# Reshaping a minibinder against a bacterial GAF domain protein

The starting design is a 72-residue minibinder with three helices, and its target is a bacterial GAF domain-containing protein.

Target sequence: MDKGKKEGRYLRLCAQIEDLLVKSPDQTARMSTIAAVLIHKMEYFFWCGFYRVDGQRLIVGPYQGPPACQILEGRGVCLAAVQQNQTIVVPDVHQFPGHIACDSRSLSEIVVPVRNTKGEVIAVLDVDSKEKNSFDETDAHYLEKIVALLKD

Starting binder: NPPPLTEEQRRALKYAVYYLFALAGDPDEETLSELAEKYLPPERARLVREHARELLERYRAEMEANKRRRRQ

Backbone model:
């Protein structure tokens, strides 16, 4: 997607999501709403959902897309994002050591930490595409702004 | 002396460095350049190689700032 077109779409989505979340009663509803809006509006999003931090492992939360791994532990992009406390943009998942293949159609991925008010990672937003190199710094920037709305 | 990174390049390379650190932990300058050549497109790999010291300094400063914040 063209960079300017992607940015414009994200600006509109950020505004829409912020408005929708005003009425949302809890974090499960907020995460569910975010995942649903993103997968509906971003045609290259194959899977979009949350994994919640549970000790040393991640447990699937609200998501859209094909059935996913229920638990992530040991290695993988999502755990790397938690450990680094940074957004990880992966151009090709099959080149990432320790990648956990929940669905073989996924070829690229972006994982964005969700933080509490103390800056601790409590969850990640995980987005997968069926094409390599689908995610860039524009996705990272705006997805970071979107998950920041979950700060509670 | 390579030209300074543009703001757009700096943003893109920030996430490229995050990715390379996820691949290999805490690389030094030479290792970062080698990872970039192996895993990034040629244009981005060149920019990482040319600016490796600056990129490492920025990343490590950011990680130190993150460590000052409490973690779970």
């Amino acid at each position: 997607m063209d960079k300017g077109k992607k940015e414009g779409r994200y600006l509109r989505l950020c505004a829409q999501i912020e408005d929708l979340l005003v009425k949302s009663p809890d974090q499960t509803a907020r995460m569910s709403t975010i995942a649903a809006v993103l997968i509906h509006k971003m045609e290259y999003f194959f899977w979009c959902g949350f994994y919640r931090v549970d000790g040393q492992r991640l447990i699937v939360g609200p998501y859209q897309g094909p059935p996913a791994c229920q638990i992530l532990e040991g290695r993988g992009v999502c755990l790397a994002a938690v450990q680094q406390n940074q957004t990880i943009v992966v151009p090709d998942v099959h080149q990432f050591p320790g990648h956990i293949a929940c669905d073989s159609r996924s070829l690229s991925e972006i994982v964005v930490p969700v933080r509490n008010t103390k800056g601790e990672v409590i969850a990640v937003l995980d987005v997968d595409s069926k094409e390599k190199n689908s995610f860039d710094e524009t996705d990272a920037h705006y997805l970071e702004k979107i998950v920041a709305l979950l700060k509670d | 002396n390579p030209p300074p990174l543009t703001e757009e390049q700096r943003r893109a390379l920030k996430y490229a460095v995050y990715y390379l650190f996820a691949l290999a932990g805490d690389p030094d300058e030479e290792t970062l350049s080698e990872l970039a050549e192996k895993y990034l497109p040629p244009e981005r790999a060149r920019l990482v190689r040319e600016h490796a010291r600056e990129l490492l300094e920025r990343y490590r400063a950011e990680m130190e700032a993150n460590k000052r914040r409490r973690r779970q």

Every structure and outcome here is a computational prediction, untested in the lab. Binder positions run up to 72, and all target residues mentioned are numbered 80 or higher.

Helix 1 supplies most of the interface. Its Y15 lies across the target's T87, V89, E137, A140 and E144, while Y18, Y19, A22 and L23 cover a patch between the target's Q84 and P97. Helix 2 sets Y39 against the target's Q95, and R44 in helix 3 forms a salt bridge with the target's E137.

Each mutant is built on the best design so far and compared with it.

## 1. Y15→M

Swapping Y15→M in helix 1 is strongly disfavored by the calculation. The tyrosine spans a target strand and helix and hydrogen-bonds to E144, whereas the methionine mutant cannot be placed reliably on the target. The broad ring, its hydroxyl or both probably anchor the binder.

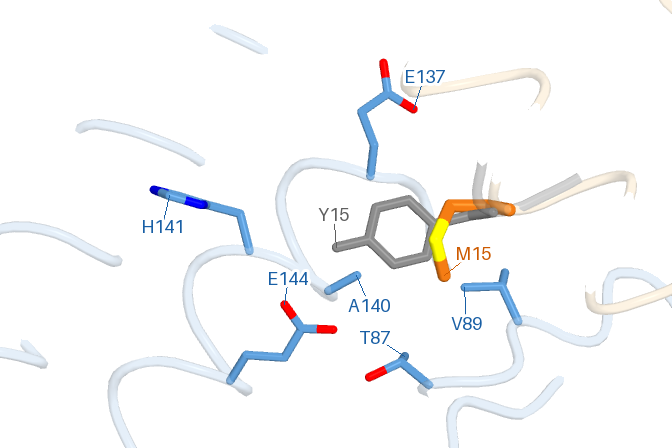
Y15→M, with the old side chain in gray, the new one in orange and target residues including T87, V89, E137 and E144 in blue. These views use one predicted model apiece and draw its polar contacts as dashes; the text follows the consensus of the predictions, so the two can differ.

## 2. A22→T

A22→T, further along helix 1, is expected to reduce affinity sharply. Alanine nestles against the target's I88 and F96 and makes a backbone hydrogen bond to Q84. With threonine, no convincing complex emerges, which suggests there is too little room for a branched, polar side chain.

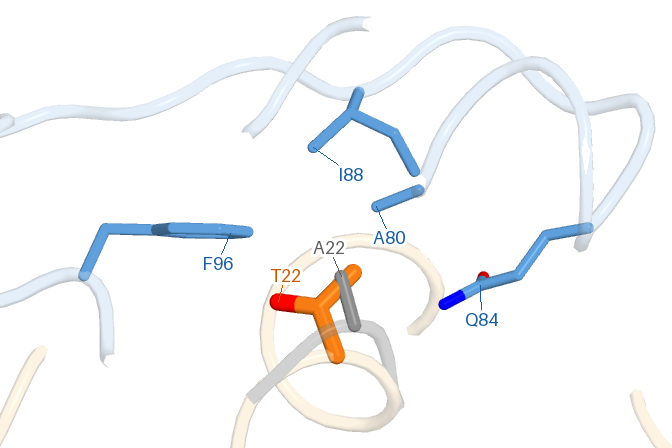
A22→T beside the target's A80, Q84, I88 and F96.

## 3. Y18→R

With Y18→R in helix 1, predicted binding is reduced. Arginine still leans on the target's Q86, but trades tyrosine's hydrogen bonds with Q84 and Q86 for one to the T87 backbone. The binder's Y19 and N66 gain hydrogen bonds, apparently without making up for the losses, which include the R44 salt bridge and Y15's packing against E144.

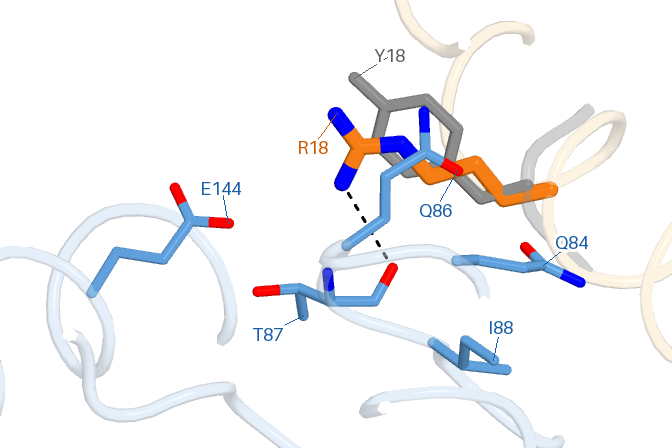
Y18→R with the target's Q84, Q86, T87 and E144.

## 4. A12→L and Y19→V

Together, A12→L and Y19→V in helix 1 are expected to hurt badly. Alanine sits against the target's E137 and tyrosine covers V90 and P91, but the mutant has no dependable binding position. Leucine may crowd its site, or valine may be too short to fill the other.

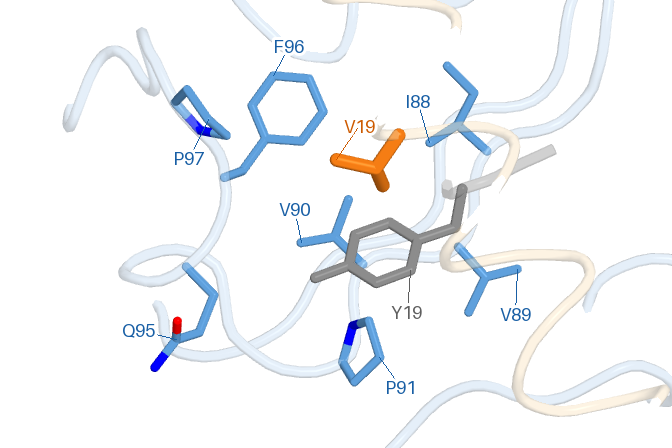
Y19→V near the target's V90, P91, Q95 and F96.

## 5. Y39→F

Y39→F in helix 2 is favored by the calculation and joins the best design so far. Either ring rests on the target's Q95, so the hydroxyl seems dispensable. Elsewhere, the binder's N66 meets N85, and its R69 approaches the similarly charged R115. These contacts do not clearly explain the gain.

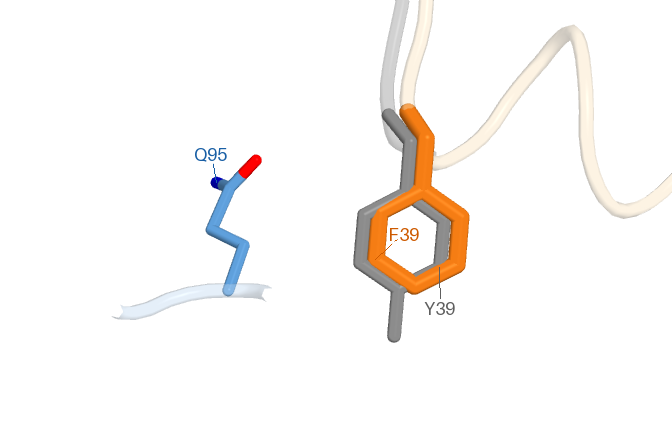
Y39→F next to the target's Q95.

## 6. Y18→T

The swap Y18→T is expected to reduce affinity. Like arginine, threonine stays against the target's Q86 and bonds to the T87 backbone while giving up the bonds to Q84 and Q86. The binder's A22 also loses its backbone bond to Q84, hinting that helix 1 sits less snugly.

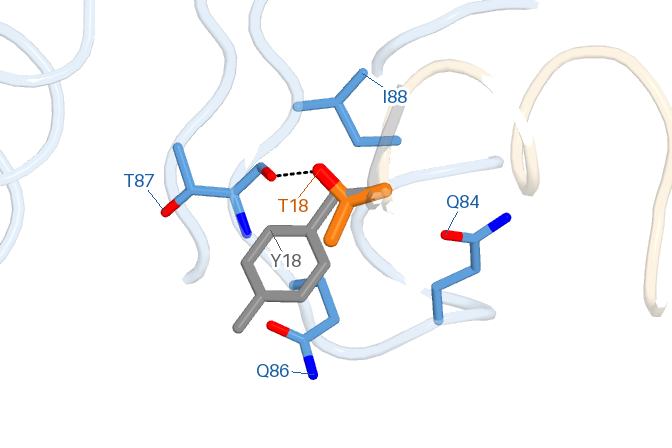
Y18→T among the target's Q84, Q86, T87 and I88.

## 7. R11→N

Predicted binding is essentially unchanged by R11→N in helix 1, and the swap is not kept. Arginine touches the target's E137 but also lies near a target lysine. Asparagine removes that repulsion yet only grazes E137, and the binder's A22 and L23 lose their links to Q84 and P97. The effects may cancel.

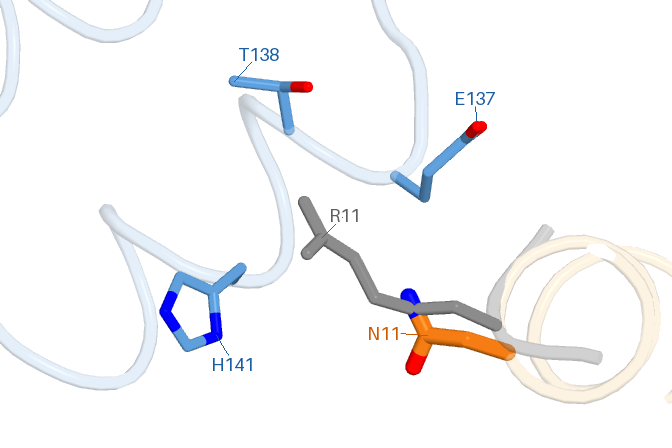
R11→N with the target's E137, T138 and H141.

## 8. F21→N and M63→N

Pairing F21→N in helix 1 with M63→N in helix 3 is expected to enhance affinity, and both swaps carry forward. Beforehand, phenylalanine skims the target's Q84 and methionine rests against it. Now N21 fits against Q84 and hydrogen-bonds to it, while N63 bonds to Q86.

The binder's Y59 also gains a bond to Q86 as Y18 loses its own. Amides can both donate and accept hydrogen bonds, which plausibly suits these two glutamines, though neither swap can be credited alone.

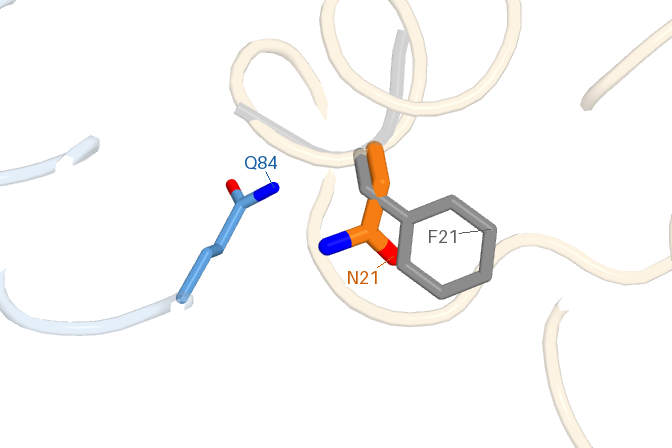
F21→N beside the target's Q84.

## 9. R11→H and Y18→Q

The calculation strongly disfavors R11→H with Y18→Q. Histidine settles against the target's E137 and H141, glutamine exchanges the backbone bond to Q84 for a bond to the T87 backbone, and the binder's N63 lets go of Q86. Disruption around the target's glutamines may outweigh the new contacts.

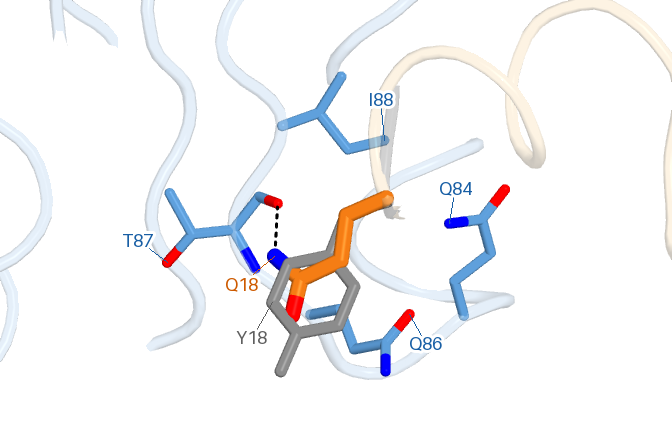
Y18→Q facing the target's Q84, Q86, T87 and I88.

## 10. Y18→F and A22→G

Predicted binding is greatly reduced by Y18→F plus A22→G. Both original residues make backbone bonds to the target's Q84, and the mutant finds no trustworthy fit. Glycine removes the methyl group facing I88 and F96 and tends to loosen helices, but losing the tyrosine hydroxyl could matter too.

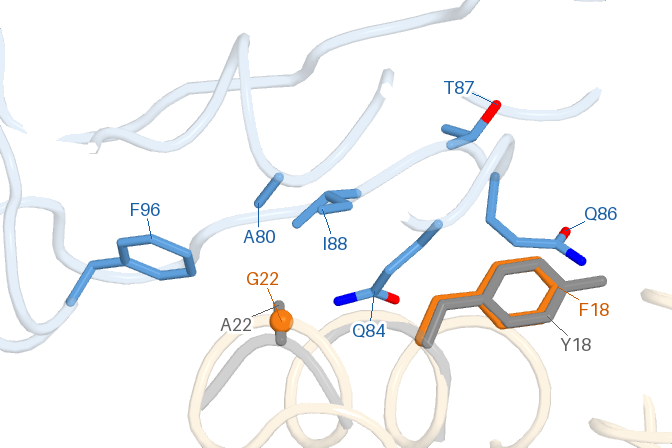
Y18→F and A22→G with the target's Q84, Q86, I88 and F96.

## 11. N63→H

N63→H is expected to hurt severely. Asparagine's hydrogen bond to the target's Q86 disappears, and histidine merely brushes Q84. This single swap suggests that polarity alone is not enough here, and that the side chain's size and geometry count.

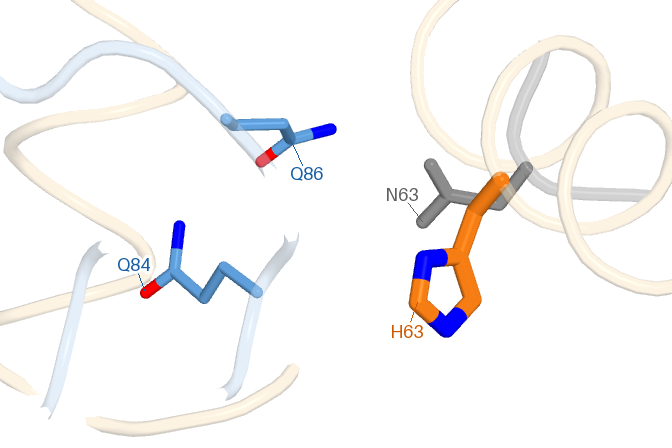
N63→H near the target's Q84 and Q86.

## 12. Y18→F and R44→A

Combining Y18→F with R44→A is heavily disfavored by the calculation. Phenylalanine preserves tyrosine's contacts with the target's Q84 and Q86, but alanine cannot form the salt bridge to E137. That lost charge pair is a plausible cause, although the swaps are not separated and the binder's Y59 also loses its bond to Q86.

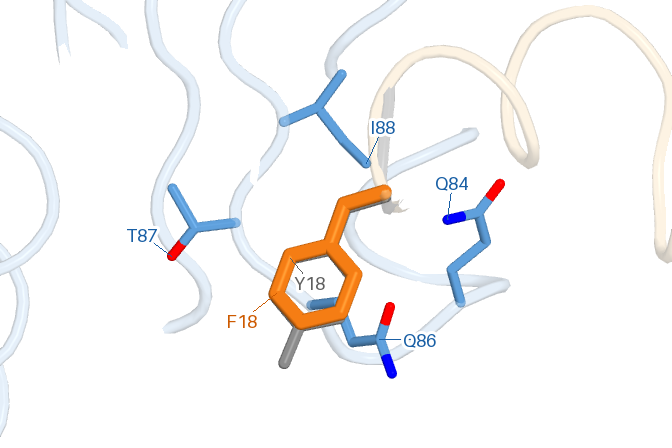
Y18→F alongside the target's Q84, Q86, T87 and I88.

## 13. Y18→Q and Y59→S

Y18→Q with Y59→S in helix 3 is expected to reduce affinity greatly. Glutamine keeps position 18's contacts this time, but serine hardly reaches the target's Q86, which Y59 both touches and hydrogen-bonds. The binder's N21 also disengages from Q84. Removing both rings may leave this patch poorly supported.

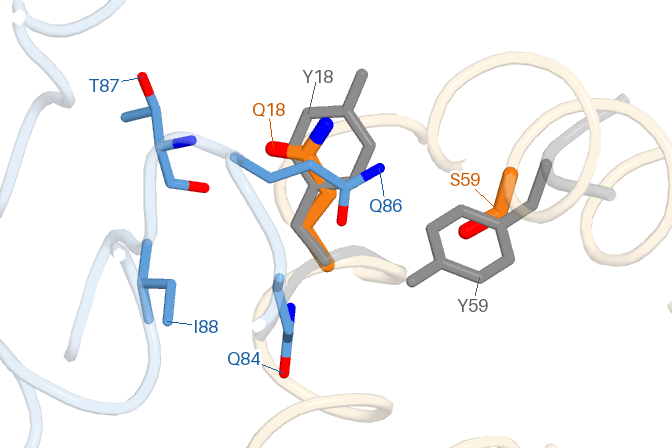
Y18→Q and Y59→S around the target's Q84, Q86, T87 and I88.

## 14. Y18→N and N63→M

With Y18→N and N63→M, predicted binding is reduced. N18 retains tyrosine's contacts and adds a bond to the target's T87 backbone. Methionine returns to Q84 in place of asparagine's bond to Q86, and the binder's N21 and A22 lose their bonds to Q84. Added packing seems a poor substitute for those hydrogen bonds.

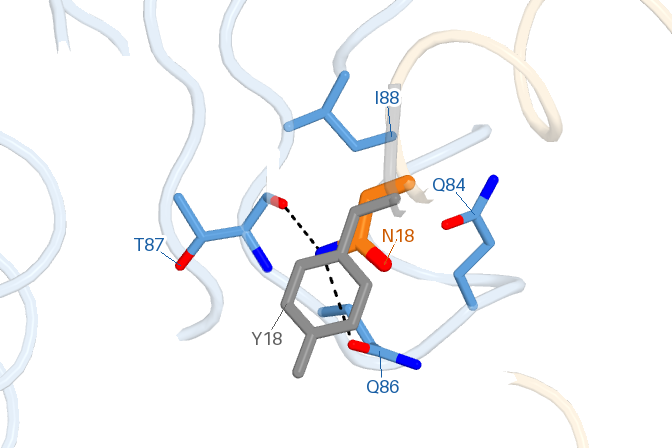
Y18→N with the target's Q84, Q86, T87 and I88.

## 15. Y59→N and R70→E

Y59→N and R70→E, both in helix 3, are expected to help, and they enter the best design so far. Asparagine maintains the hydrogen bond to the target's Q86 without a bulky ring. Where arginine only skirts the target's loops, glutamate bonds to N85 and lies against E120.

The N85 bond may contribute, despite the like charge of E120 and the loss of N21's bond to Q84, but the gain belongs to the pair.

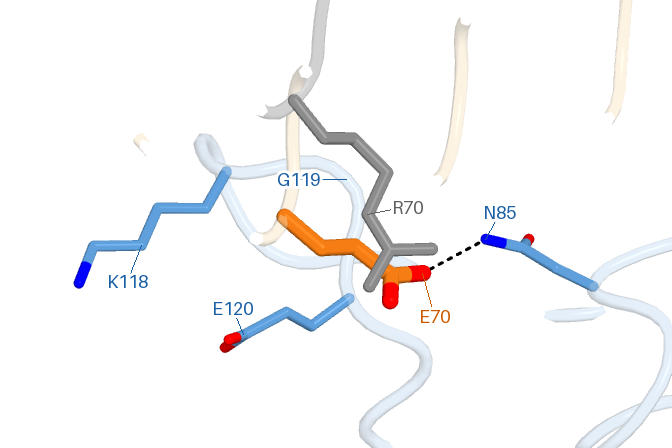
R70→E by the target's N85, K118, G119 and E120.

## 16. N66→T

N66→T in helix 3 leaves predicted binding about the same, so asparagine stays. Either side chain makes only glancing contact with the target's N85, which probably leaves little to gain or lose.

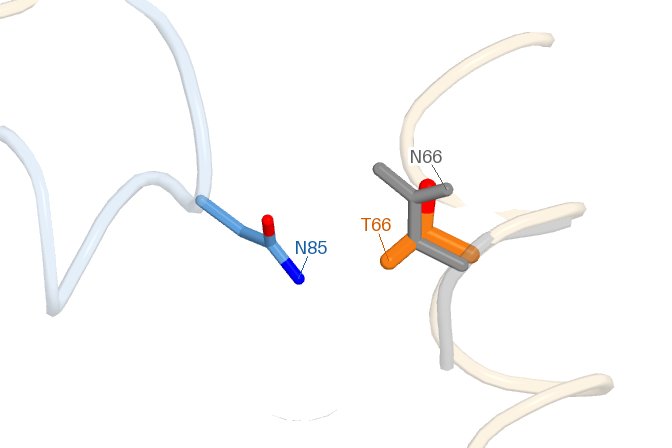
N66→T next to the target's N85.

## 17. N21→Q and N63→M

The mutant carrying N21→Q and N63→M is strongly disfavored by the calculation. N21 sits against the target's Q84, whereas the longer glutamine scarcely meets Q84 or Q86. Methionine touches Q86 but does not replace the hydrogen bond. Every mutant that gives up this bond fares worse, though position 21 may share the blame.

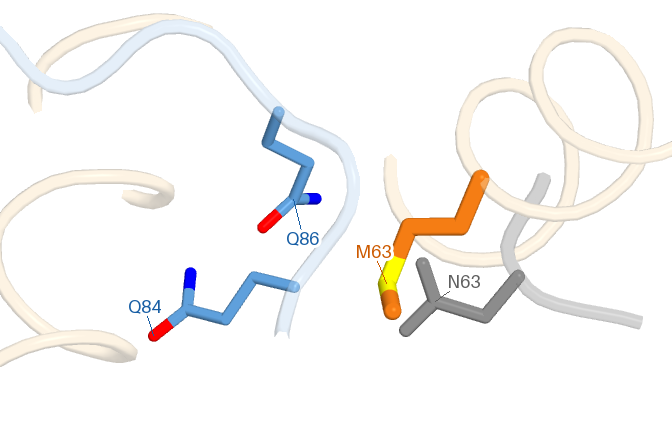
N63→M with the target's Q84 and Q86.

## What this target wants

The best design overall is mutant 15, which carries F21→N, Y39→F, Y59→N, M63→N and R70→E. Its predicted binding is greatly improved over the start, and its interface is modelled with confidence.

Final binder: NPPPLTEEQRRALKYAVYYLNALAGDPDEETLSELAEKFLPPERARLVREHARELLERNRAENEANKRRERQ

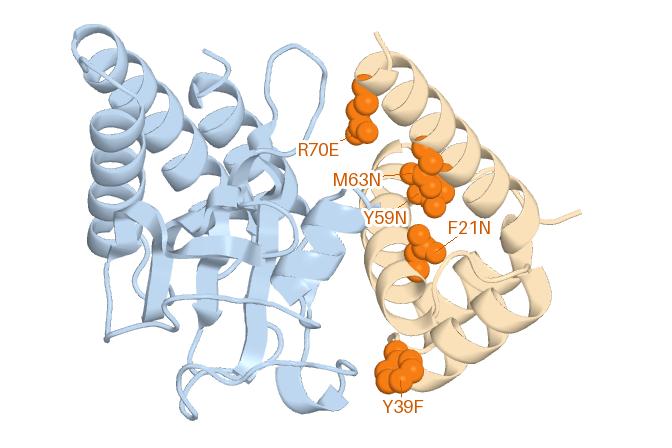
The whole final complex, with the target in pale blue, the binder in pale orange and side chains that differ from the start as orange spheres.

On helix 1, the predictions favor a tyrosine at binder position 15 reaching the target's E144, and a small alanine at 22 against I88 and F96. They also favor tyrosine at 18, where no mutant carrying a replacement does as well. A12, Y19 and the R44 salt bridge to E137 look worth preserving, although that evidence comes from paired swaps.

Around the target's Q84, N85 and Q86, the predictions prefer polar partners: short asparagines at binder positions 21, 59 and 63, and glutamate at 70. Of these, only N63 has the support of a single swap. Phenylalanine suits position 39, against the target's Q95.

The calculations argue against methionine at 15, a branched threonine at 22 and larger side chains at 63. They also discourage trading the hydrogen bonds around the target's Q84 and Q86 for extra contacts elsewhere.